# Side-chain substitutions in a minibinder against a SleB domain

Target sequence: MATYGEPIANKGKDKWDLSEFKGRDSVDLLARMIYSEAEGEEYVGKQGVAHVAKNRKADGRFGETYEEVLLAESQFEGMTTKRAREPDLGSQAWKESLSIASNMAKQHNPIGNRLYFLPNKPKSSKAKDILQLGNHWFFNY

Starting binder sequence: MDGILIYRVARLFSRYGDLFTEEDILRMARAGGVSEEIARKIISESKSPHEIAMALLDYMDENGFSDEDVKRLLKKVQEIVKRKRSQ

Computed backbone of the complex, before any changes:
């Protein structure tokens, strides 16, 4: 059984330095992203955030692997937080995040082809196909 | 204007904007080439950090600023966020 979510030290480095995440299993990285970005969201909201990453991987402009997509500078700010580095492995939120990450191919996709999400309703006139799930707003430009 | 650049600025303001002082925002605007007068007006008329970001970007788009101008603004935002988080 693979072990996911084990604490990742930043080794005194700036929290923006994601180098200690490199080379880790994509399921581990994706679970940490979902947890850190959507810990307080319902299951469908976690599925939404997960599918942003899947959609970006499929698009190719954001990276070709989950590692590249998830560790891209300024794209998933949750990855720079203690929640991503040291998730509460006993929490329901972590268990849900890991379940989604482990089974991406079979997960319901509640956001269609949307590539972006924000914790606020997007204000740009260029924002389209805006969909709110919980506290997140999913959309395209 | 490049939607990826818009998103990157909006994301940082939404997540970290409560840590920014007015002076921080003026430095960000200056990096993008936006005058202090315009930046102060945007700050005074906005109700949240996210609204400030969108108003700055809308002003830049409407006034012929380039994607390179937005990249300079974004870089300054990233620098200030890094500094705030290391304190």
């Amino acid at each position: 059984m693979a072990t996911y979510g084990e604490p990742i030290a930043n080794k005194g480095k700036d929290k923006w330095d994601l180098s200690e995440f490199k080379g880790r299993d994509s399921v581990d990285l994706l679970a940490r992203m979902i947890y850190s970005e959507a810990e307080g969201e319902e299951y469908v909201g976690k599925q939404g955030v997960a599918h942003v990453a899947k959609n970006r991987k499929a698009d190719g402009r954001f990276g070709e692997t989950y590692e590249e997509v998830l560790l891209a500078e300024s794209q998933f700010e949750g990855m720079t937080t203690k929640r991503a580095r040291e998730p509460d492995l006993g929490s329901q939120a972590w268990k849900e995040s890991l379940s989604i990450a482990s089974n991406m191919a079979k997960q319901h996709n509640p956001i269609g082809n949307r590539l972006y999400f924000l914790p606020n309703k997007p204000k740009s006139s260029k924002a389209k196909d805006i969909l709110q799930l919980g506290n997140h707003w999913f959309f395209n430009y | 204007m490049d939607g990826i650049l818009i998103y990157r600025v909006a994301r940082l303001f939404s997540r970290y904007g409560d840590l920014f002082t007015e002076e921080d925002i003026l430095r960000m605007a200056r990096a993008g080439g936006v005058s202090e007068e315009i930046a102060r007006k945007i700050i005074s008329e906005s109700k949240s950090p996210h609204e400030i970001a969108m108003a700055l970007l809308d002003y830049m788009d409407e006034n012929g600023f380039s994607d390179e101008d937005v990249k300079r603004l974004l870089k300054k935002v990233q620098e200030i966020v890094k500094r705030k988080r290391s304190q």

The target is a cell wall hydrolase SleB domain-containing protein from Bacillota. The 87-residue binder lays helix 1 across the target's Tyr116–Leu118 strand and nearby Glu37 and Glu77. Binder helix 4 follows the target's Asn120–Lys126 loop, while helix 5 meets its Trp16 and Ser74.

All structures and binding effects here are computed, not measured. Each candidate is compared with the parent sequence, the best design up to that point.

## 1. Position 10

Valine in place of Ala10 makes predicted binding much weaker. The helix 1 alanine packs against the target's Leu118. The candidate has no reliable pose, but a branched side chain may crowd this contact.

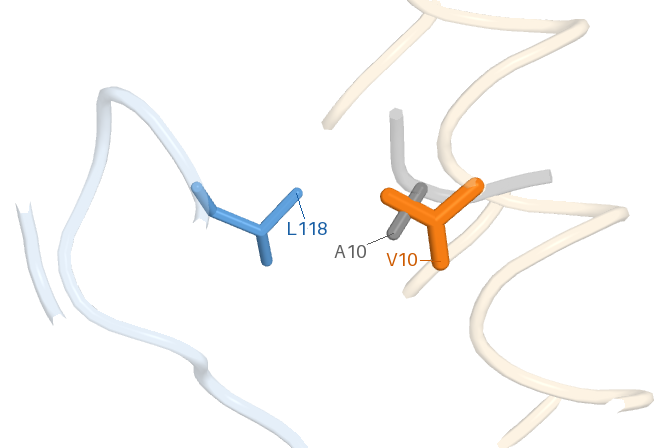
Valine for Ala10 beside target Leu118, with the old side chain gray, the new one orange and target residues blue. Throughout, dashed lines are the polar contacts of just the one model drawn; the description keeps to bonds found in a majority of the models.

## 2. Position 78

With isoleucine in place of Gln78, predicted affinity falls. The glutamine, on helix 5, hydrogen-bonds to the target's Ser74. Isoleucine's side chain cannot do so, a plausible cost, although its placement is uncertain.

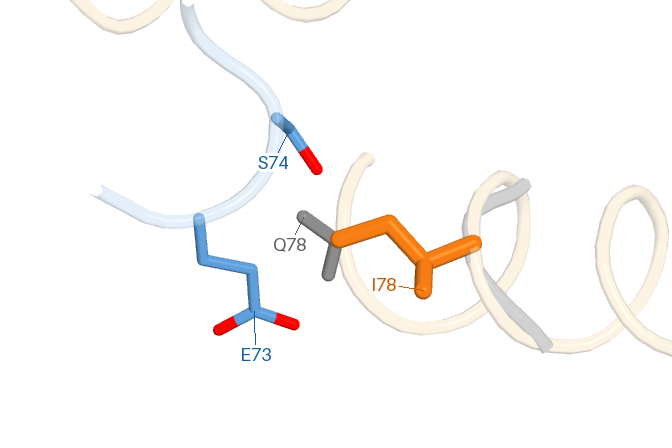
Isoleucine for Gln78, with target Glu73 and Ser74.

## 3. Positions 4 and 15

Leucine replaces Ile4 and alanine replaces Arg15, and predicted affinity decreases. In the parent sequence, Ile4 touches target Phe62, while Arg15 pairs with target Glu37 and rests on Glu77. Losing that charge could matter, but neither substitution is tested alone and no dependable pose emerges.

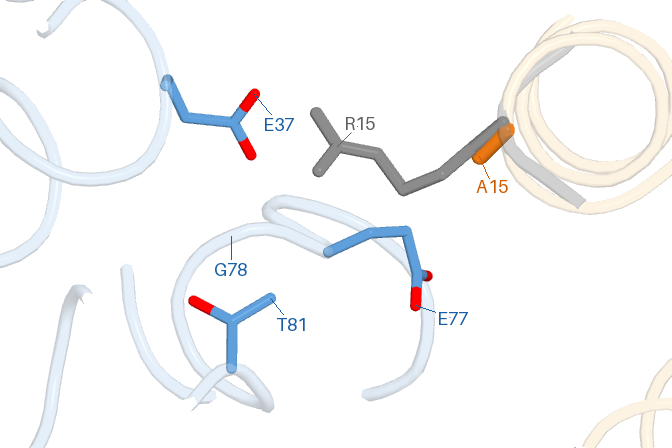
Alanine for Arg15, laid onto the earlier pose, near target Glu37 and Glu77.

## 4. Positions 6 and 50

Valine in place of Ile6, together with alanine in place of His50, gives far weaker predicted binding. Ile6 contacts the target's Tyr141; His50 lies against its Asn120 and Lys123 and hydrogen-bonds to the Lys121 backbone. Either shorter side chain might lose its reach, but the complex is too uncertain to tell.

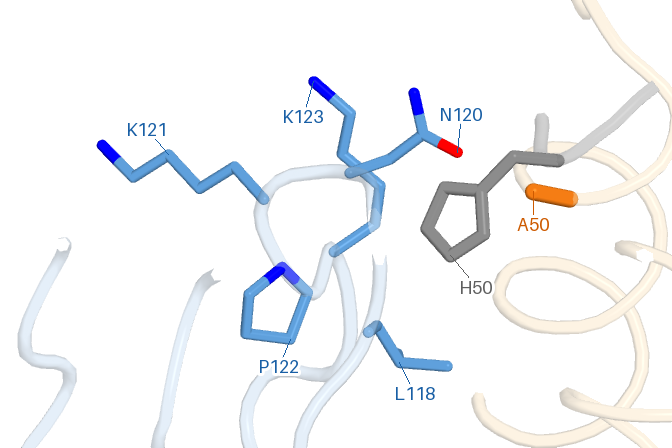
Alanine for His50, beside target residues Leu118 to Lys123.

## 5. Position 51

Predicted affinity falls sharply with alanine in place of Glu51. This helix 4 glutamate packs against the target's Lys123 and forms a salt bridge with it. The candidate cannot be placed reliably, but losing the negative charge is a likely cause.

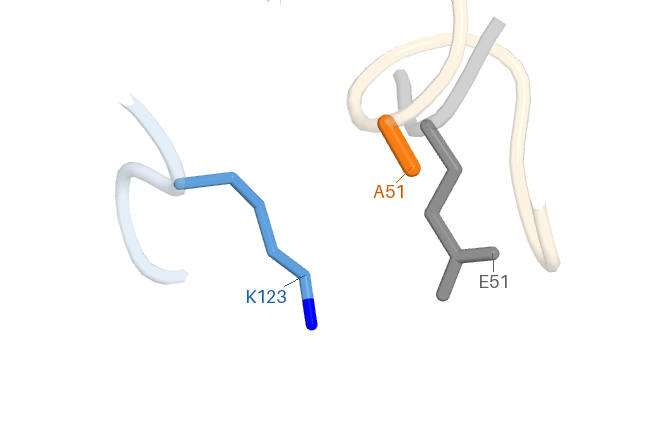
Alanine for Glu51, opposite target Lys123.

## 6. Position 6

Asparagine in place of Ile6 leaves predicted binding much weaker, with no trustworthy pose. A small polar amide is probably a poor replacement for hydrocarbon against the ring of target Tyr141. Asparagine is also less inclined to form a helix.

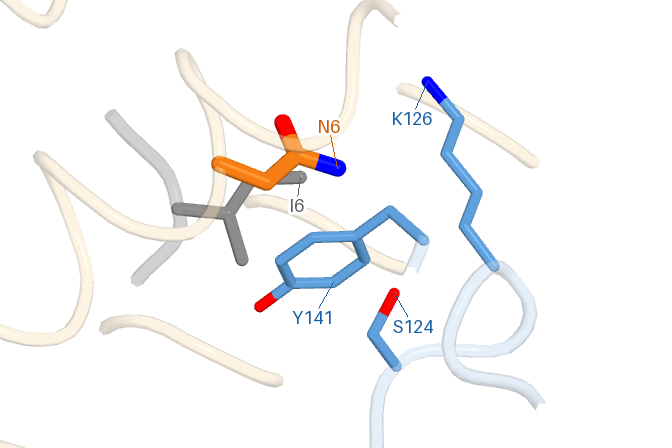
Asparagine for Ile6, with target Ser124, Lys126 and Tyr141.

## 7. Positions 4 and 11

With tyrosine in place of Ile4 and lysine in place of Arg11, predicted affinity decreases greatly. Ile4 meets target Phe62, and Arg11 pairs with target Glu37 while lying on Phe117 and Leu118. Lysine retains the charge and tyrosine adds bulk, but without a credible pose the cause stays unresolved.

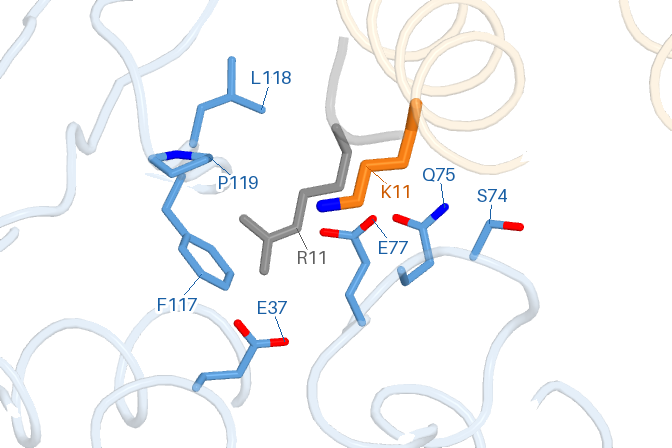
Lysine for Arg11, among target Glu37, Phe117 and Leu118.

## 8. Position 12

Predicted binding is weaker with tyrosine in place of Leu12. The helix 1 leucine sits against the target's Trp16 and Glu77. A large, rigid ring may fit there less well, though its modelled position is unreliable.

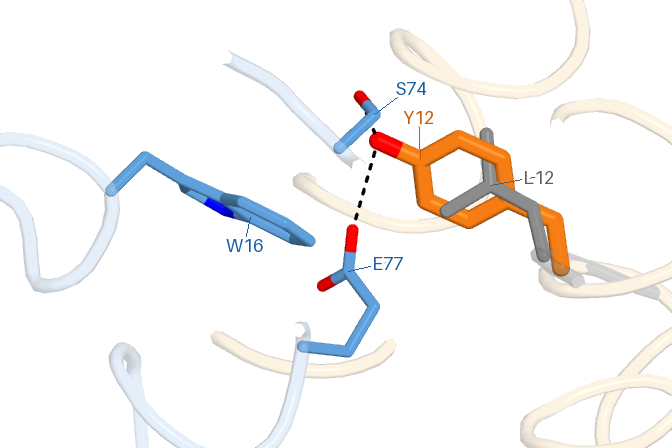
Tyrosine for Leu12, near target Trp16, Ser74 and Glu77.

## 9. Positions 11 and 82

Leucine takes the place of Arg11 and arginine that of Lys82, and predicted affinity rises. Leu11 gives up the target's Glu37 and Phe117, keeps Leu118, and adds packing against Gln75 and Glu77. Arg82 stays on target Trp16 and gains salt bridges to Asp14 and Glu73. Either compact packing or the new charge pairs could explain the gain. Both substitutions enter the parent sequence.

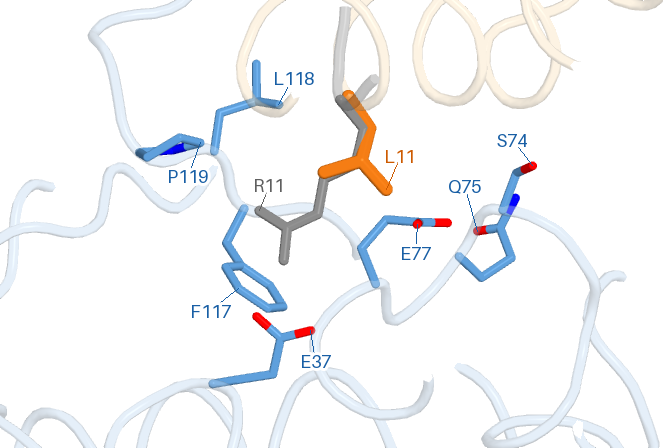
Leucine for Arg11, with target Glu37, Gln75, Glu77 and Leu118.

## 10. Position 10

Methionine in place of Ala10 makes predicted affinity fall. Despite its length, it only grazes the target's Leu118 and Tyr141, and binder His50 and Arg85 each lose a contact. Taken with the valine result, this suggests that the site suits a small side chain.

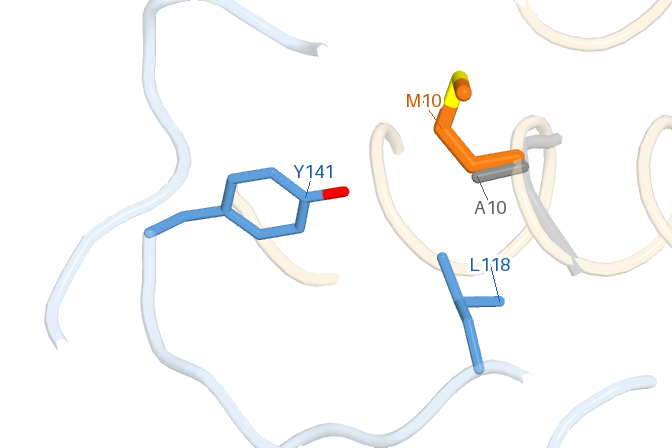
Methionine for Ala10, beside target Leu118 and Tyr141.

## 11. Position 54

Predicted affinity increases with glutamate in place of Met54, which is carried forward. Methionine only packs against the target's Lys123 and Ser124. Glutamate also reaches Pro122 and hydrogen-bonds to the backbone of Lys123 and Ser124. Binder Asp58 gains hydrogen bonds to target Ser124 and Ser125, while His50 loses contacts. A carboxylate seems well matched to this loop's backbone amides.

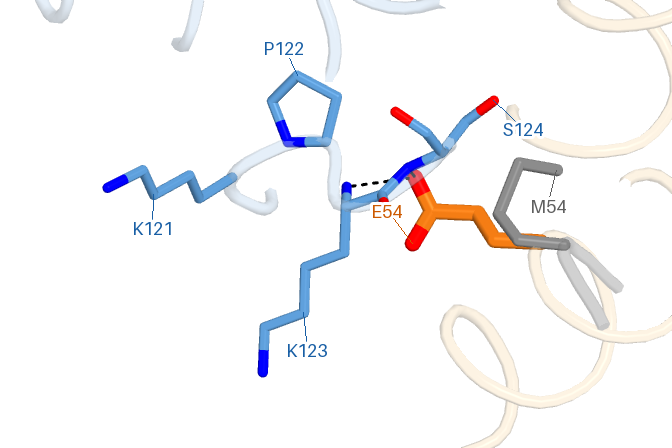
Glutamate for Met54, along target residues Lys121 to Ser124.

## 12. Position 50

Glutamine in place of His50 makes predicted binding much stronger and joins the parent sequence. The histidine by now only rests on target Asn120. Glutamine hydrogen-bonds to both that residue's side chain and its backbone, and also packs against target Leu118. This flexible amide's fit apparently outweighs hydrogen bonds lost by binder Ser14, Glu54 and Asp58.

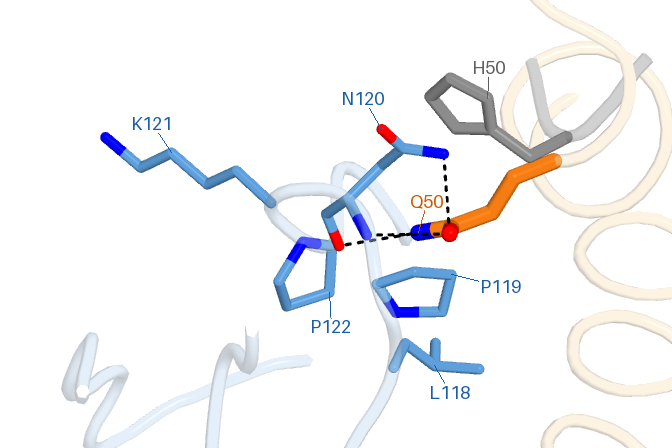
Glutamine for His50, with target residues Leu118 to Pro122.

## 13. Positions 7 and 51

With phenylalanine in place of Tyr7 and aspartate in place of Glu51, predicted affinity is essentially unchanged, and the parent sequence stays. Phe7 loses the hydrogen bond to the target's Phe117 backbone but keeps its packing against Gln75, Tyr116, Leu118 and Tyr141. Asp51 still pairs with target Lys123. The ring and the charge appear to matter more than the hydroxyl or the acid's length.

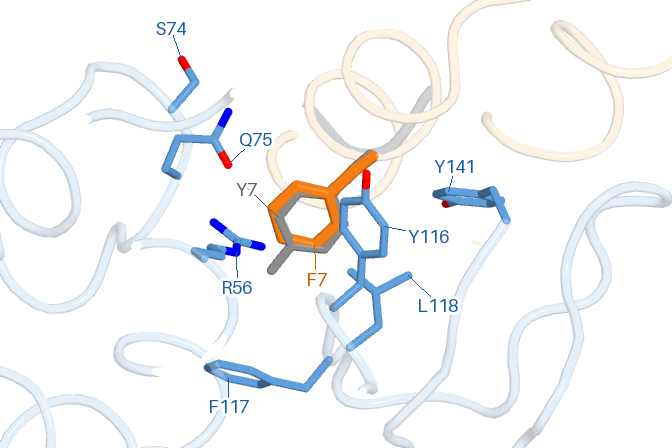
Phenylalanine for Tyr7, among target Gln75, Tyr116, Phe117, Leu118 and Tyr141.

## 14. Positions 50 and 86

Tyrosine replaces Gln50 and glutamate replaces Ser86, and predicted affinity falls steeply. Tyr50 touches the target's Leu118, Asn120 and Pro122 but makes neither of glutamine's hydrogen bonds. Binder Asp58 also loses its bonds to target Ser125. Position 86 has no lasting target contact either way, so tyrosine is the likelier cause, though it is not tested alone.

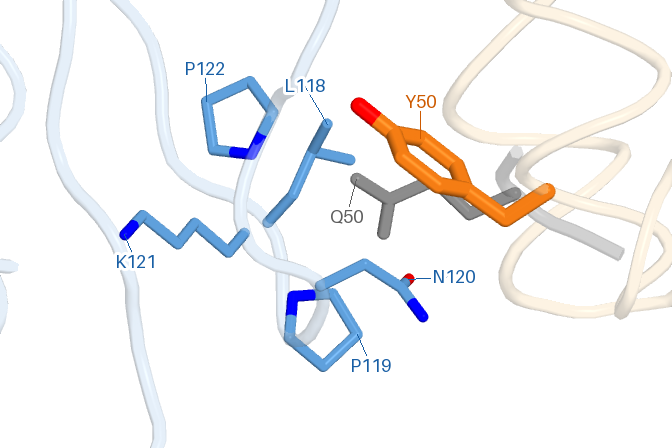
Tyrosine for Gln50, beside target Leu118, Asn120 and Pro122.

## 15. Positions 7 and 8

Aspartate in place of Tyr7, with tryptophan in place of Arg8, gives far weaker predicted binding. The binder shifts. Asp7 hydrogen-bonds to target Tyr116 but lacks the ring's contacts with Gln75 and Leu118. Trp8 trades arginine's salt bridge with target Glu73 for packing on Phe62 and Gln75. Either substitution could be unseating helix 1.

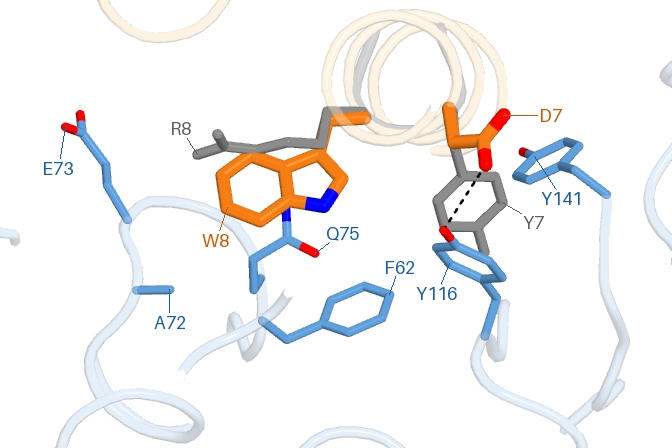
Aspartate for Tyr7 and tryptophan for Arg8, with the old binder laid onto the new pose, near target Phe62, Glu73, Gln75 and Tyr116.

## 16. Position 50

Predicted affinity decreases markedly with aspartate in place of Gln50. Aspartate keeps a hydrogen bond to target Asn120 and touches Lys123, but loses the backbone bond and the Leu118 contact. It is shorter and cannot donate a hydrogen bond as an amide can, which probably explains the loss.

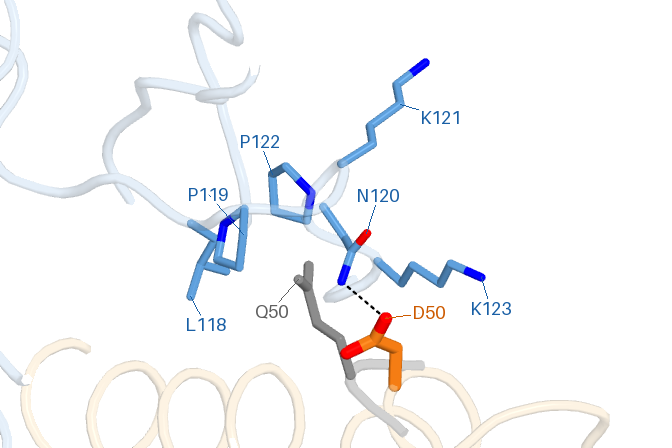
Aspartate for Gln50, with target Leu118, Asn120 and Lys123.

## The resulting design

Candidate 12 is the best overall, carrying Leu11, Gln50, Glu54 and Arg82. Its predicted binding is much stronger than the starting binder's, and its interface is modelled with confidence.

Final binder sequence: MDGILIYRVALLFSRYGDLFTEEDILRMARAGGVSEEIARKIISESKSPQEIAEALLDYMDENGFSDEDVKRLLKKVQEIVRRKRSQ

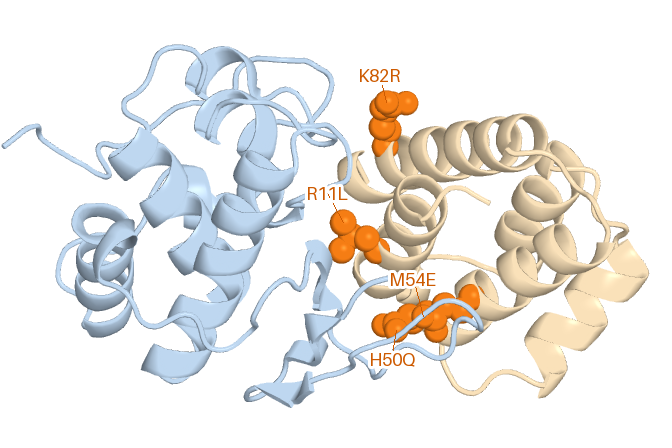
The final complex, with the target pale blue, the binder pale orange and side chains that differ from the start as orange spheres.

## What the target wants

Along the target's Asn120–Lys126 loop, the predictions favor well-fitted polar side chains on helix 4. Glutamine at binder position 50 engages Asn120, an acid at 51 pairs with Lys123, and glutamate at 54 binds the loop backbone. Binder Asp58 and Asp61 extend this edge, though neither is varied.

On helix 1, they favor hydrophobic packing around the target's Leu118, Tyr141 and Trp16: isoleucine at binder position 6, an aromatic ring at 7, alanine at 10 and leucine at 12. Leu11 and Arg82 are supported only as a pair. Near the target's Glu73 and Ser74, the favored design keeps Gln78 and uses Arg8 and Arg82 for charge pairing.

The predictions argue against extra bulk at binder positions 10 and 12, asparagine at 6, isoleucine at 78, removing the charge at 51, and replacing the amide at 50 with a short acid or, probably, a large ring.